The binder covers a surface of adenine phosphoribosyltransferase made largely of loops, with a few strand and helix residues, where aromatic and aliphatic side chains lie among charged ones.

Target sequence: MFHVEQFCKMDLKREIREIPDYPKEGISFKDVTTLFKNKEAVRFVTNTIVENFKEKGITKVVGLEARGFVFGGAIADRLDAGFVPIRKKGKLPSTVLSESYELEYGVDSVEMHSDALEKNDVVLIHDDLLATGGTAVAALNLAKRCGVENIYFSFICDLEFINTPNKSILKEYETQVLVKYQ

The starting design is a helical minibinder of 74 residues: GDEEFEELAARYEAIFADLASQIDDKAFIGMAAEAYEDLLDDLMEEGDISLDTFRELWEEFLDKVRRLVEKARQ

Here is the predicted structure of the unmutated complex.
Amino acid sequence: MFHVEQFCKMDLKREIREIPDYPKEGISFKDVTTLFKNKEAVRFVTNTIVENFKEKGITKVVGLEARGFVFGGAIADRLDAGFVPIRKKGKLPSTVLSESYELEYGVDSVEMHSDALEKNDVVLIHDDLLATGGTAVAALNLAKRCGVENIYFSFICDLEFINTPNKSILKEYETQVLVKYQ
Amino acid sequence: GDEEFEELAARYEAIFADLASQIDDKAFIGMAAEAYEDLLDDLMEEGDISLDTFRELWEEFLDKVRRLVEKARQ
Repeated sequence: MFHVEQFCKMDLKREIREIPDYPKEGISFKDVTTLFKNKEAVRFVTNTIVENFKEKGITKVVGLEARGFVFGGAIADRLDAGFVPIRKKGKLPSTVLSESYELEYGVDSVEMHSDALEKNDVVLIHDDLLATGGTAVAALNLAKRCGVENIYFSFICDLEFINTPNKSILKEYETQVLVKYQ
Repeated sequence: GDEEFEELAARYEAIFADLASQIDDKAFIGMAAEAYEDLLDDLMEEGDISLDTFRELWEEFLDKVRRLVEKARQ
């Protein structure tokens, strides 16, 4: 068993791999996936998110493809909530709701099963990385189309140096971010 | 075999690096990194990927980066 002191002193930035000068000189790429193999990091991230939302009455955790599924499932189990995946267009079987979002390089879309959320759900939308916020707002809109009124957000990492109208929309909701990059 | 994928990946990575070098705006570089993560997810999900599918996914990604270069110059 791990000591409480070790658990409380986890430095997530040290566990996130940085590739210096990639894709160009002066930029450091953040590889959040290196957290997944570290059991202490997995436990710390899961516990930190669960602790923040344990009294909010979360009934569904919505995870964004693909890396939002990794922690999203664990969070859902710990919160005694259902897990709902959101995937890129065309990857879910059966009847889906779709939501498009604009990026600087074009338009993309995500999908969720049409019966995944109900109006009385209390939803935590989770992903590992908040960059442009496009997929997060798309997930928000999908939840709102199901009539959901209680929506929270959780991200592991926020690239704060990216400013978009999407992130302004997200500020209207209670949002947890574990690590911020400026 | 594997040598064909590695050689093609190296060429695509070089093109990506060159395109990214043309972007000075930190936010646009971050958007390119976001698109690259989506590419890596798609490549991983395909599993036993054909060379043609590998090319298509990479070329689609690079088109996104080219659009970012264009937007960054505006």

Structures and changes in binding alike are computed here, not measured. Each variant is made from the template, the best design so far, and its mutations carry forward only if it becomes the new template. Mutated positions always belong to the binder.

## Variant 1: position 20

A to G at position 20 is inferior by the score. Glycine may loosen helix 1, but neither this variant nor the starting design docks reliably, so contacts offer no explanation.

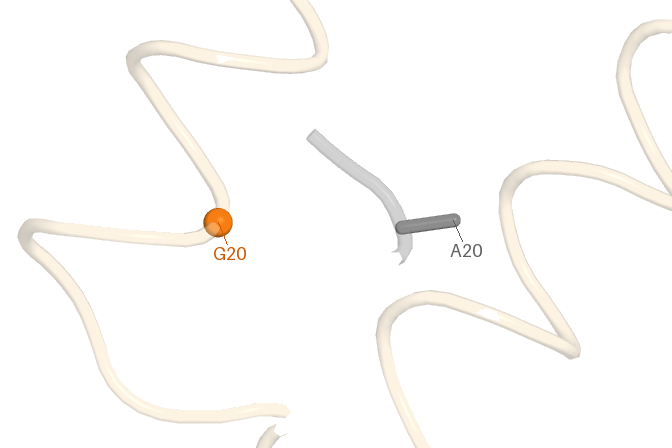
A to G at position 20, old binder overlaid on the new pose, with the old side chain gray and the new orange; target residues, blue in close-ups, are too distant to appear. These views use one predicted model apiece and draw its polar contacts as dashes; the text counts only contacts that most of the models share.

## Variant 2: position 34

E to Q at position 34 leaves the score about level. Helix 2 loses a negative charge, and the binder's placement stays uncertain.

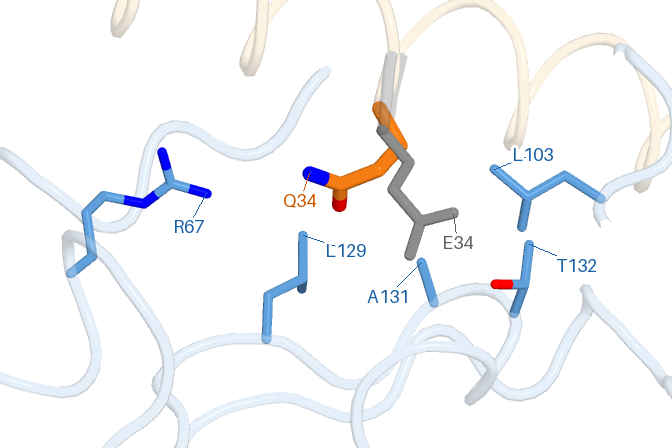
E to Q at position 34, near target R67, L129, A131 and T132.

## Variant 3: position 23

With I to K at position 23, the design is inferior by the score. A hydrophobic loop residue becomes charged, but there is still no dependable pose to interpret.

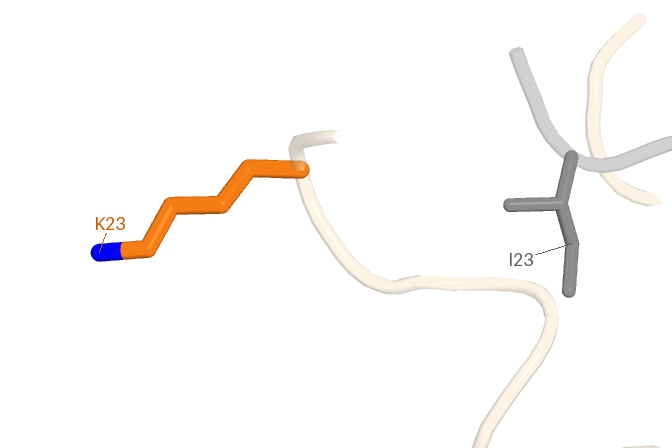
I to K at position 23, old binder overlaid on the new pose, with no target residue nearby.

## Variant 4: positions 16 and 23

Combining F to I at position 16 with I to G at position 23 gives an inferior score. Helix 1 and the following loop both lose hydrophobic bulk. Docking remains unresolved, and neither mutation can be singled out.

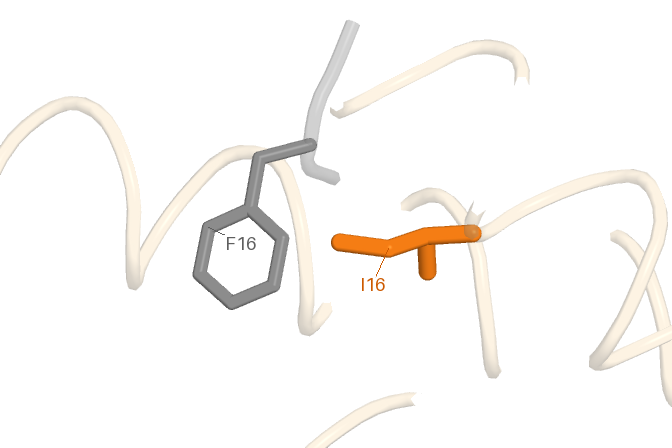
F to I at position 16, old binder overlaid on the new pose, with no target residue in range.

## Variant 5: positions 21 and 31

With S to Q at position 21 and M to E at position 31, the modelled interface improves. A credible pose now emerges. In helix 1, Q21 hydrogen-bonds to the backbone of target P23 and rests against K24. In helix 2, E31 lies against target E104 and hydrogen-bonds to its backbone despite their matching charges. Either bond could help locate the binder, so the credit cannot be divided. Both mutations enter the template.

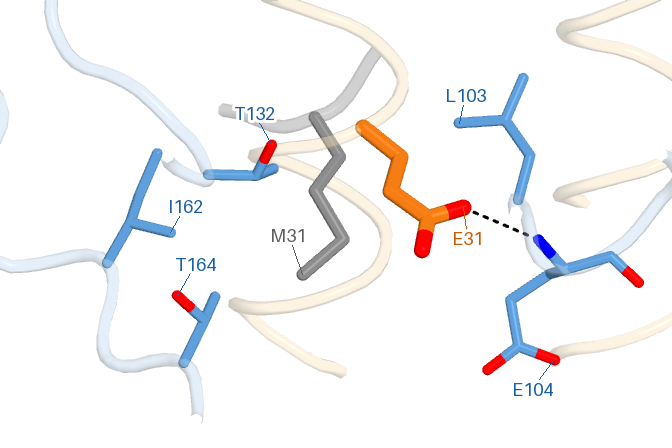
M to E at position 31, near target L103, E104 and T132.

## Variant 6: position 37

E to W at position 37 makes the modelled interface deteriorate sharply. In helix 2, E37 forms a salt bridge and a backbone hydrogen bond with target R67 and touches L129, though acidic D128 is close. With tryptophan the pose becomes unreliable, plausibly because a bulky neutral ring cannot replace that charge pair.

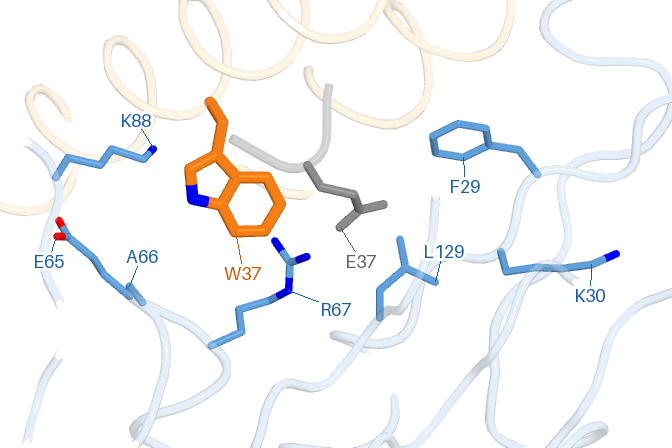
E to W at position 37, overlaid on the earlier pose, among target F29, R67, K88 and L129.

## Variant 7: position 43

L to I at position 43 is superior by the score and joins the template. Neither side chain makes consistent target contact from this helix 2 site. Elsewhere, binder E13 now meets target Y22, binder K26 meets target F161, and binder Q21 gains a backbone hydrogen bond with target K24. Binder M44 and E45 stop packing against target R67 and K91, respectively. The branched isoleucine may act indirectly, changing how the helices sit.

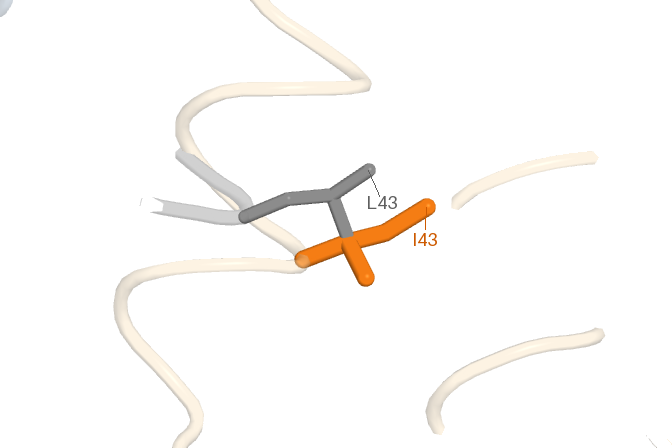
L to I at position 43, with no target residue close enough to show.

## Variant 8: position 13

After E to M at position 13, the modelled interface deteriorates greatly. Both side chains reach from helix 1 to target Y22, so the contacts do not explain the loss.

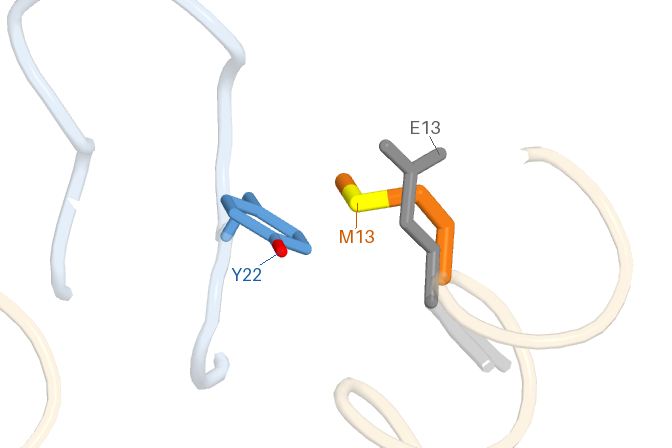
E to M at position 13, beside target Y22.

## Variant 9: position 34

E to L at position 34 is far inferior by the score. E34 sits against target loop residues A131 and T132, hydrogen-bonding to both the backbone and side chain of T132. Leucine's side chain can make neither bond, which may be why docking becomes uncertain. Glutamine, tolerated earlier, can hydrogen-bond, but was tried before there was a reliable pose.

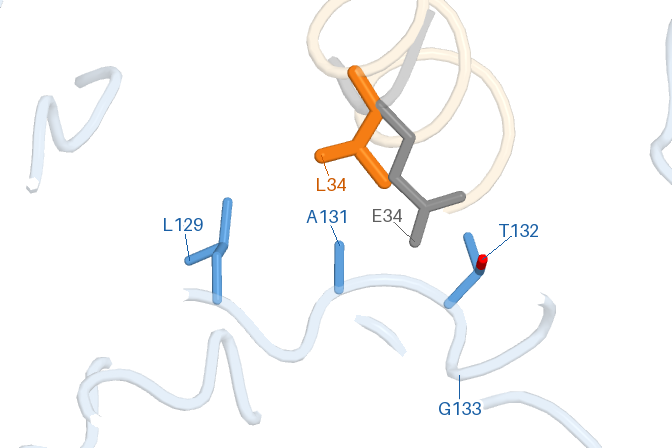
E to L at position 34, facing target L129, A131, T132 and G133.

## Variant 10: position 13

E to I at position 13 causes a steep deterioration in the modelled interface. Where E13 touched target Y22, isoleucine leaves no trustworthy pose. Taken with methionine, this suggests that the site favors a charged or polar residue.

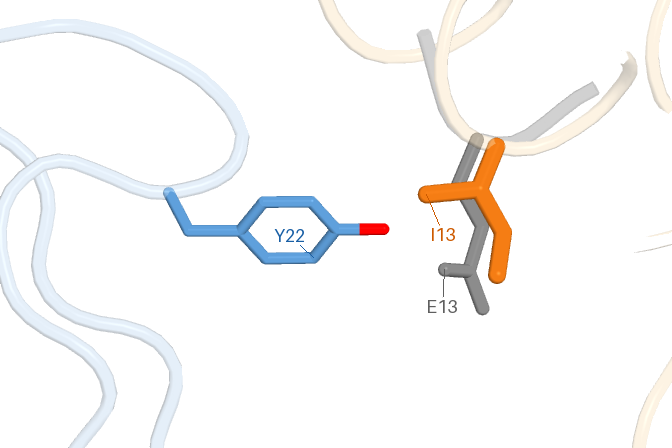
E to I at position 13, next to target Y22.

## Variant 11: position 26

K to W at position 26 leaves the score essentially unchanged. Lysine, early in helix 2, touches only target F161, while tryptophan also reaches I27 and I162. Wider hydrophobic contact brings no clear gain here, and the template keeps lysine.

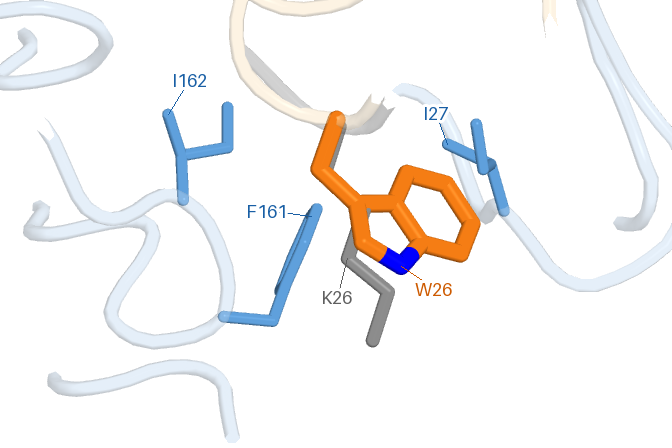
K to W at position 26, against target I27, F161 and I162.

## Variant 12: position 31

On changing E to A at position 31, the modelled interface deteriorates. Alanine still touches target E104 and Y105 but loses L103 and the hydrogen bond to the E104 backbone. Binder E13 and A17 also leave target Y22, and binder Q21 loses its bond to target P23. These losses apparently outweigh any relief from charge repulsion.

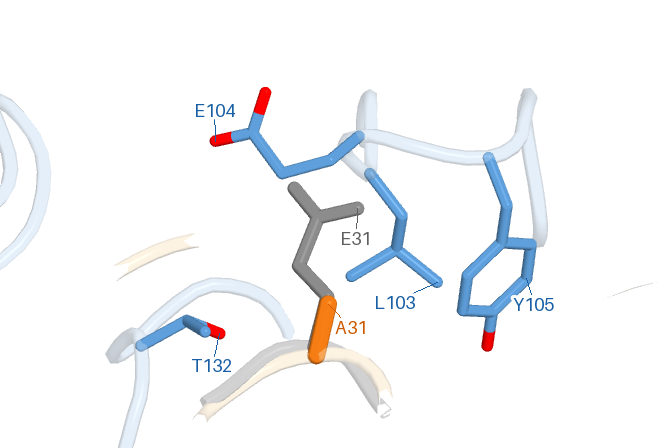
E to A at position 31, near target L103, E104 and Y105.

## Variant 13: position 35

A to E at position 35 proves far inferior by the score. The alanine in helix 2 lies against target Y105, and with glutamate the binder has no convincing placement. A longer, charged side chain probably fits poorly against that ring.

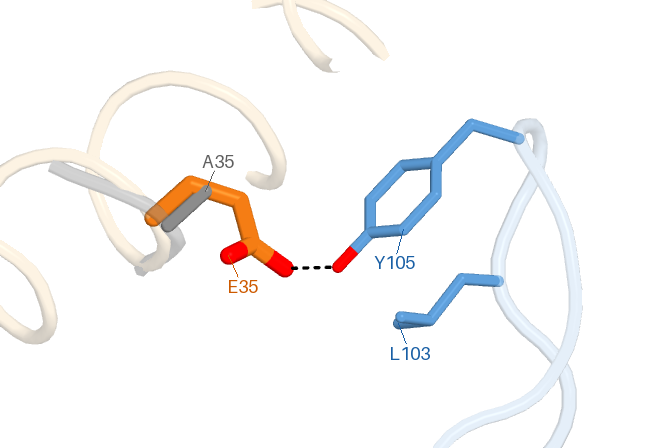
A to E at position 35, beside target L103 and Y105.

## Variant 14: position 26

With K to Y at position 26, the modelled interface improves, and the template takes tyrosine. It extends lysine's contact with target F161 to I27 and I162, although binder D41 loses contact with target A66. Tryptophan reached the same hydrophobic residues without benefit, so tyrosine's smaller ring or its hydroxyl may fit better; the contacts do not distinguish them.

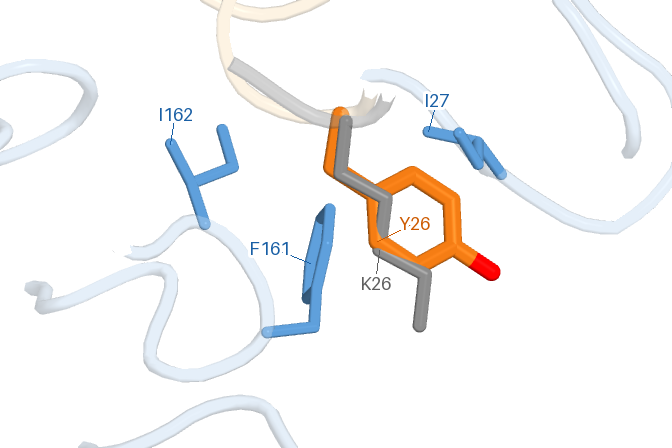
K to Y at position 26, against target I27, F161 and I162.

## Variant 15: position 31

E to Y at position 31 is inferior by the score. Tyrosine retains target L103, E104 and Y105 and adds T132, but lacks the bond to the E104 backbone. Binder E13 and A17 lose target Y22, and binder Y36 loses target F29. As with alanine, the missing hydrogen bond may let the binder shift.

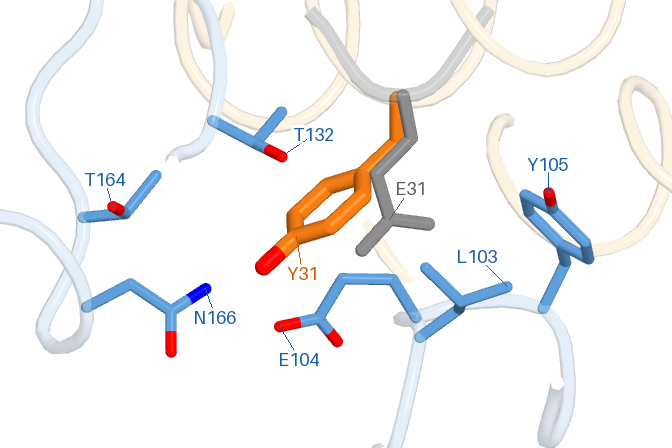
E to Y at position 31, among target L103, E104, Y105 and T132.

## Variant 16: position 28

F to L at position 28 makes the modelled interface deteriorate. Both residues contact target E104 from helix 2, leaving the cause unclear. The broader ring may simply pack better.

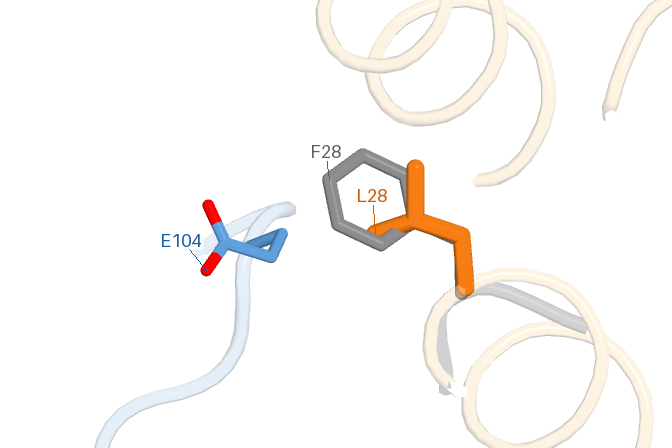
F to L at position 28, beside target E104.

## Variant 17: positions 64 and 67

Together, K to V at position 64 and R to V at position 67 are far inferior by the score. Both helix 3 sites still touch target Y105, but the hydrogen bond from binder R67 to its backbone disappears. Binder E31 also loses target Y105, and binder K71 loses its salt bridge with target E104. Lost polar contacts and valine's low helix propensity could both contribute, and neither mutation is tested alone.

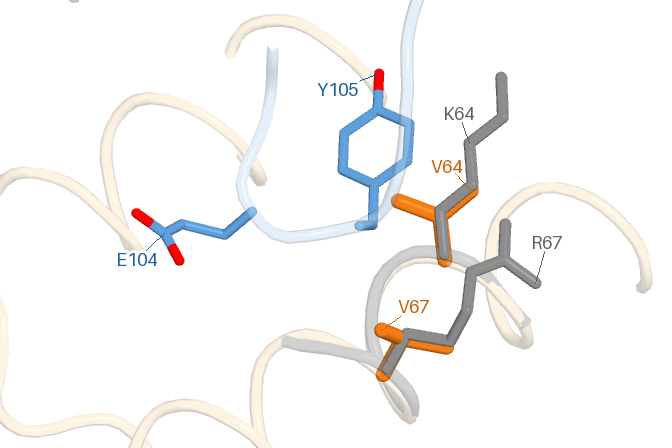
K to V at position 64 and R to V at position 67, near target E104 and Y105.

## Variant 18: position 33

A to I at position 33 improves the modelled interface and is kept. Alanine has no lasting target contact, whereas isoleucine reaches from helix 2 to F29 on a target strand. The larger aliphatic group probably helps bury that aromatic ring.

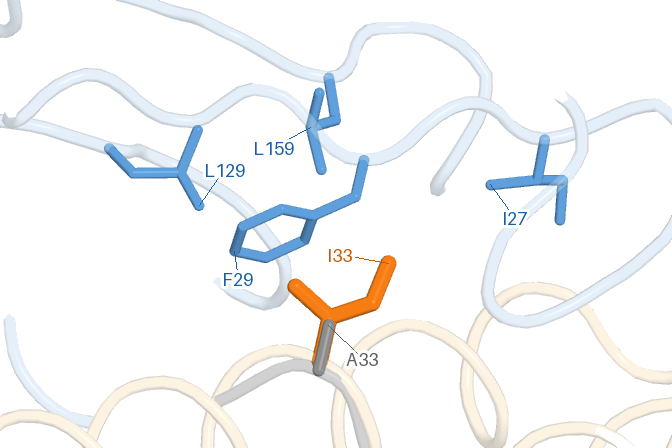
A to I at position 33, near target I27, F29, L129 and L159.

## What this target wants

Variant 18 is the best design, far superior to the start by the score and with a confidently predicted interface. Its mutated residues are Q21, Y26, E31, I33 and I43.

Final sequence: GDEEFEELAARYEAIFADLAQQIDDYAFIGEAIEAYEDLLDDIMEEGDISLDTFRELWEEFLDKVRRLVEKARQ

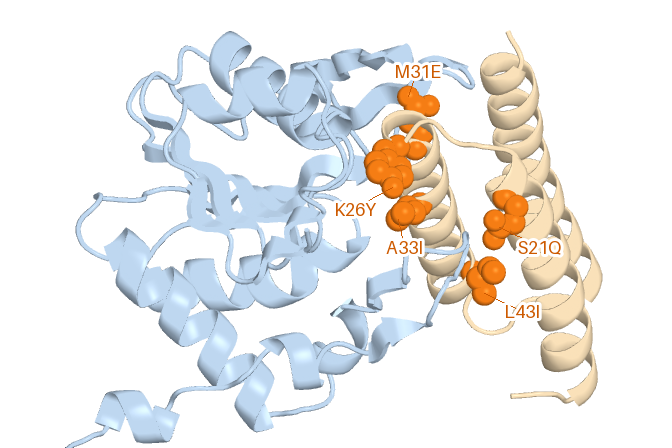
The final complex, target pale blue and binder pale orange, with side chains that differ from the start as orange spheres.

The predictions favor an interface centred on binder helix 2. Its hydrophobic contacts call for tyrosine at 26 against target I27, F161 and I162, isoleucine at 33 against target F29, and a small alanine at 35 against target Y105. Phenylalanine is preferred to leucine at 28, and isoleucine to leucine at 43, apparently indirectly.

The favored polar anchors are glutamates: 31 for the target's E104 backbone, 34 for its T132 and 37 for its R67. On the flanks, the predictions support glutamate at 13 beside target Y22 and the long basic pair at 64 and 67 beside target Y105. Glutamine at 21 meets target K24, though its separate contribution is untested.

They argue against hydrophobic replacements for those glutamates or the basic pair, and against glutamate at 35. Added packing looks most promising where it meets hydrophobic target residues without sacrificing a hydrogen bond or salt bridge.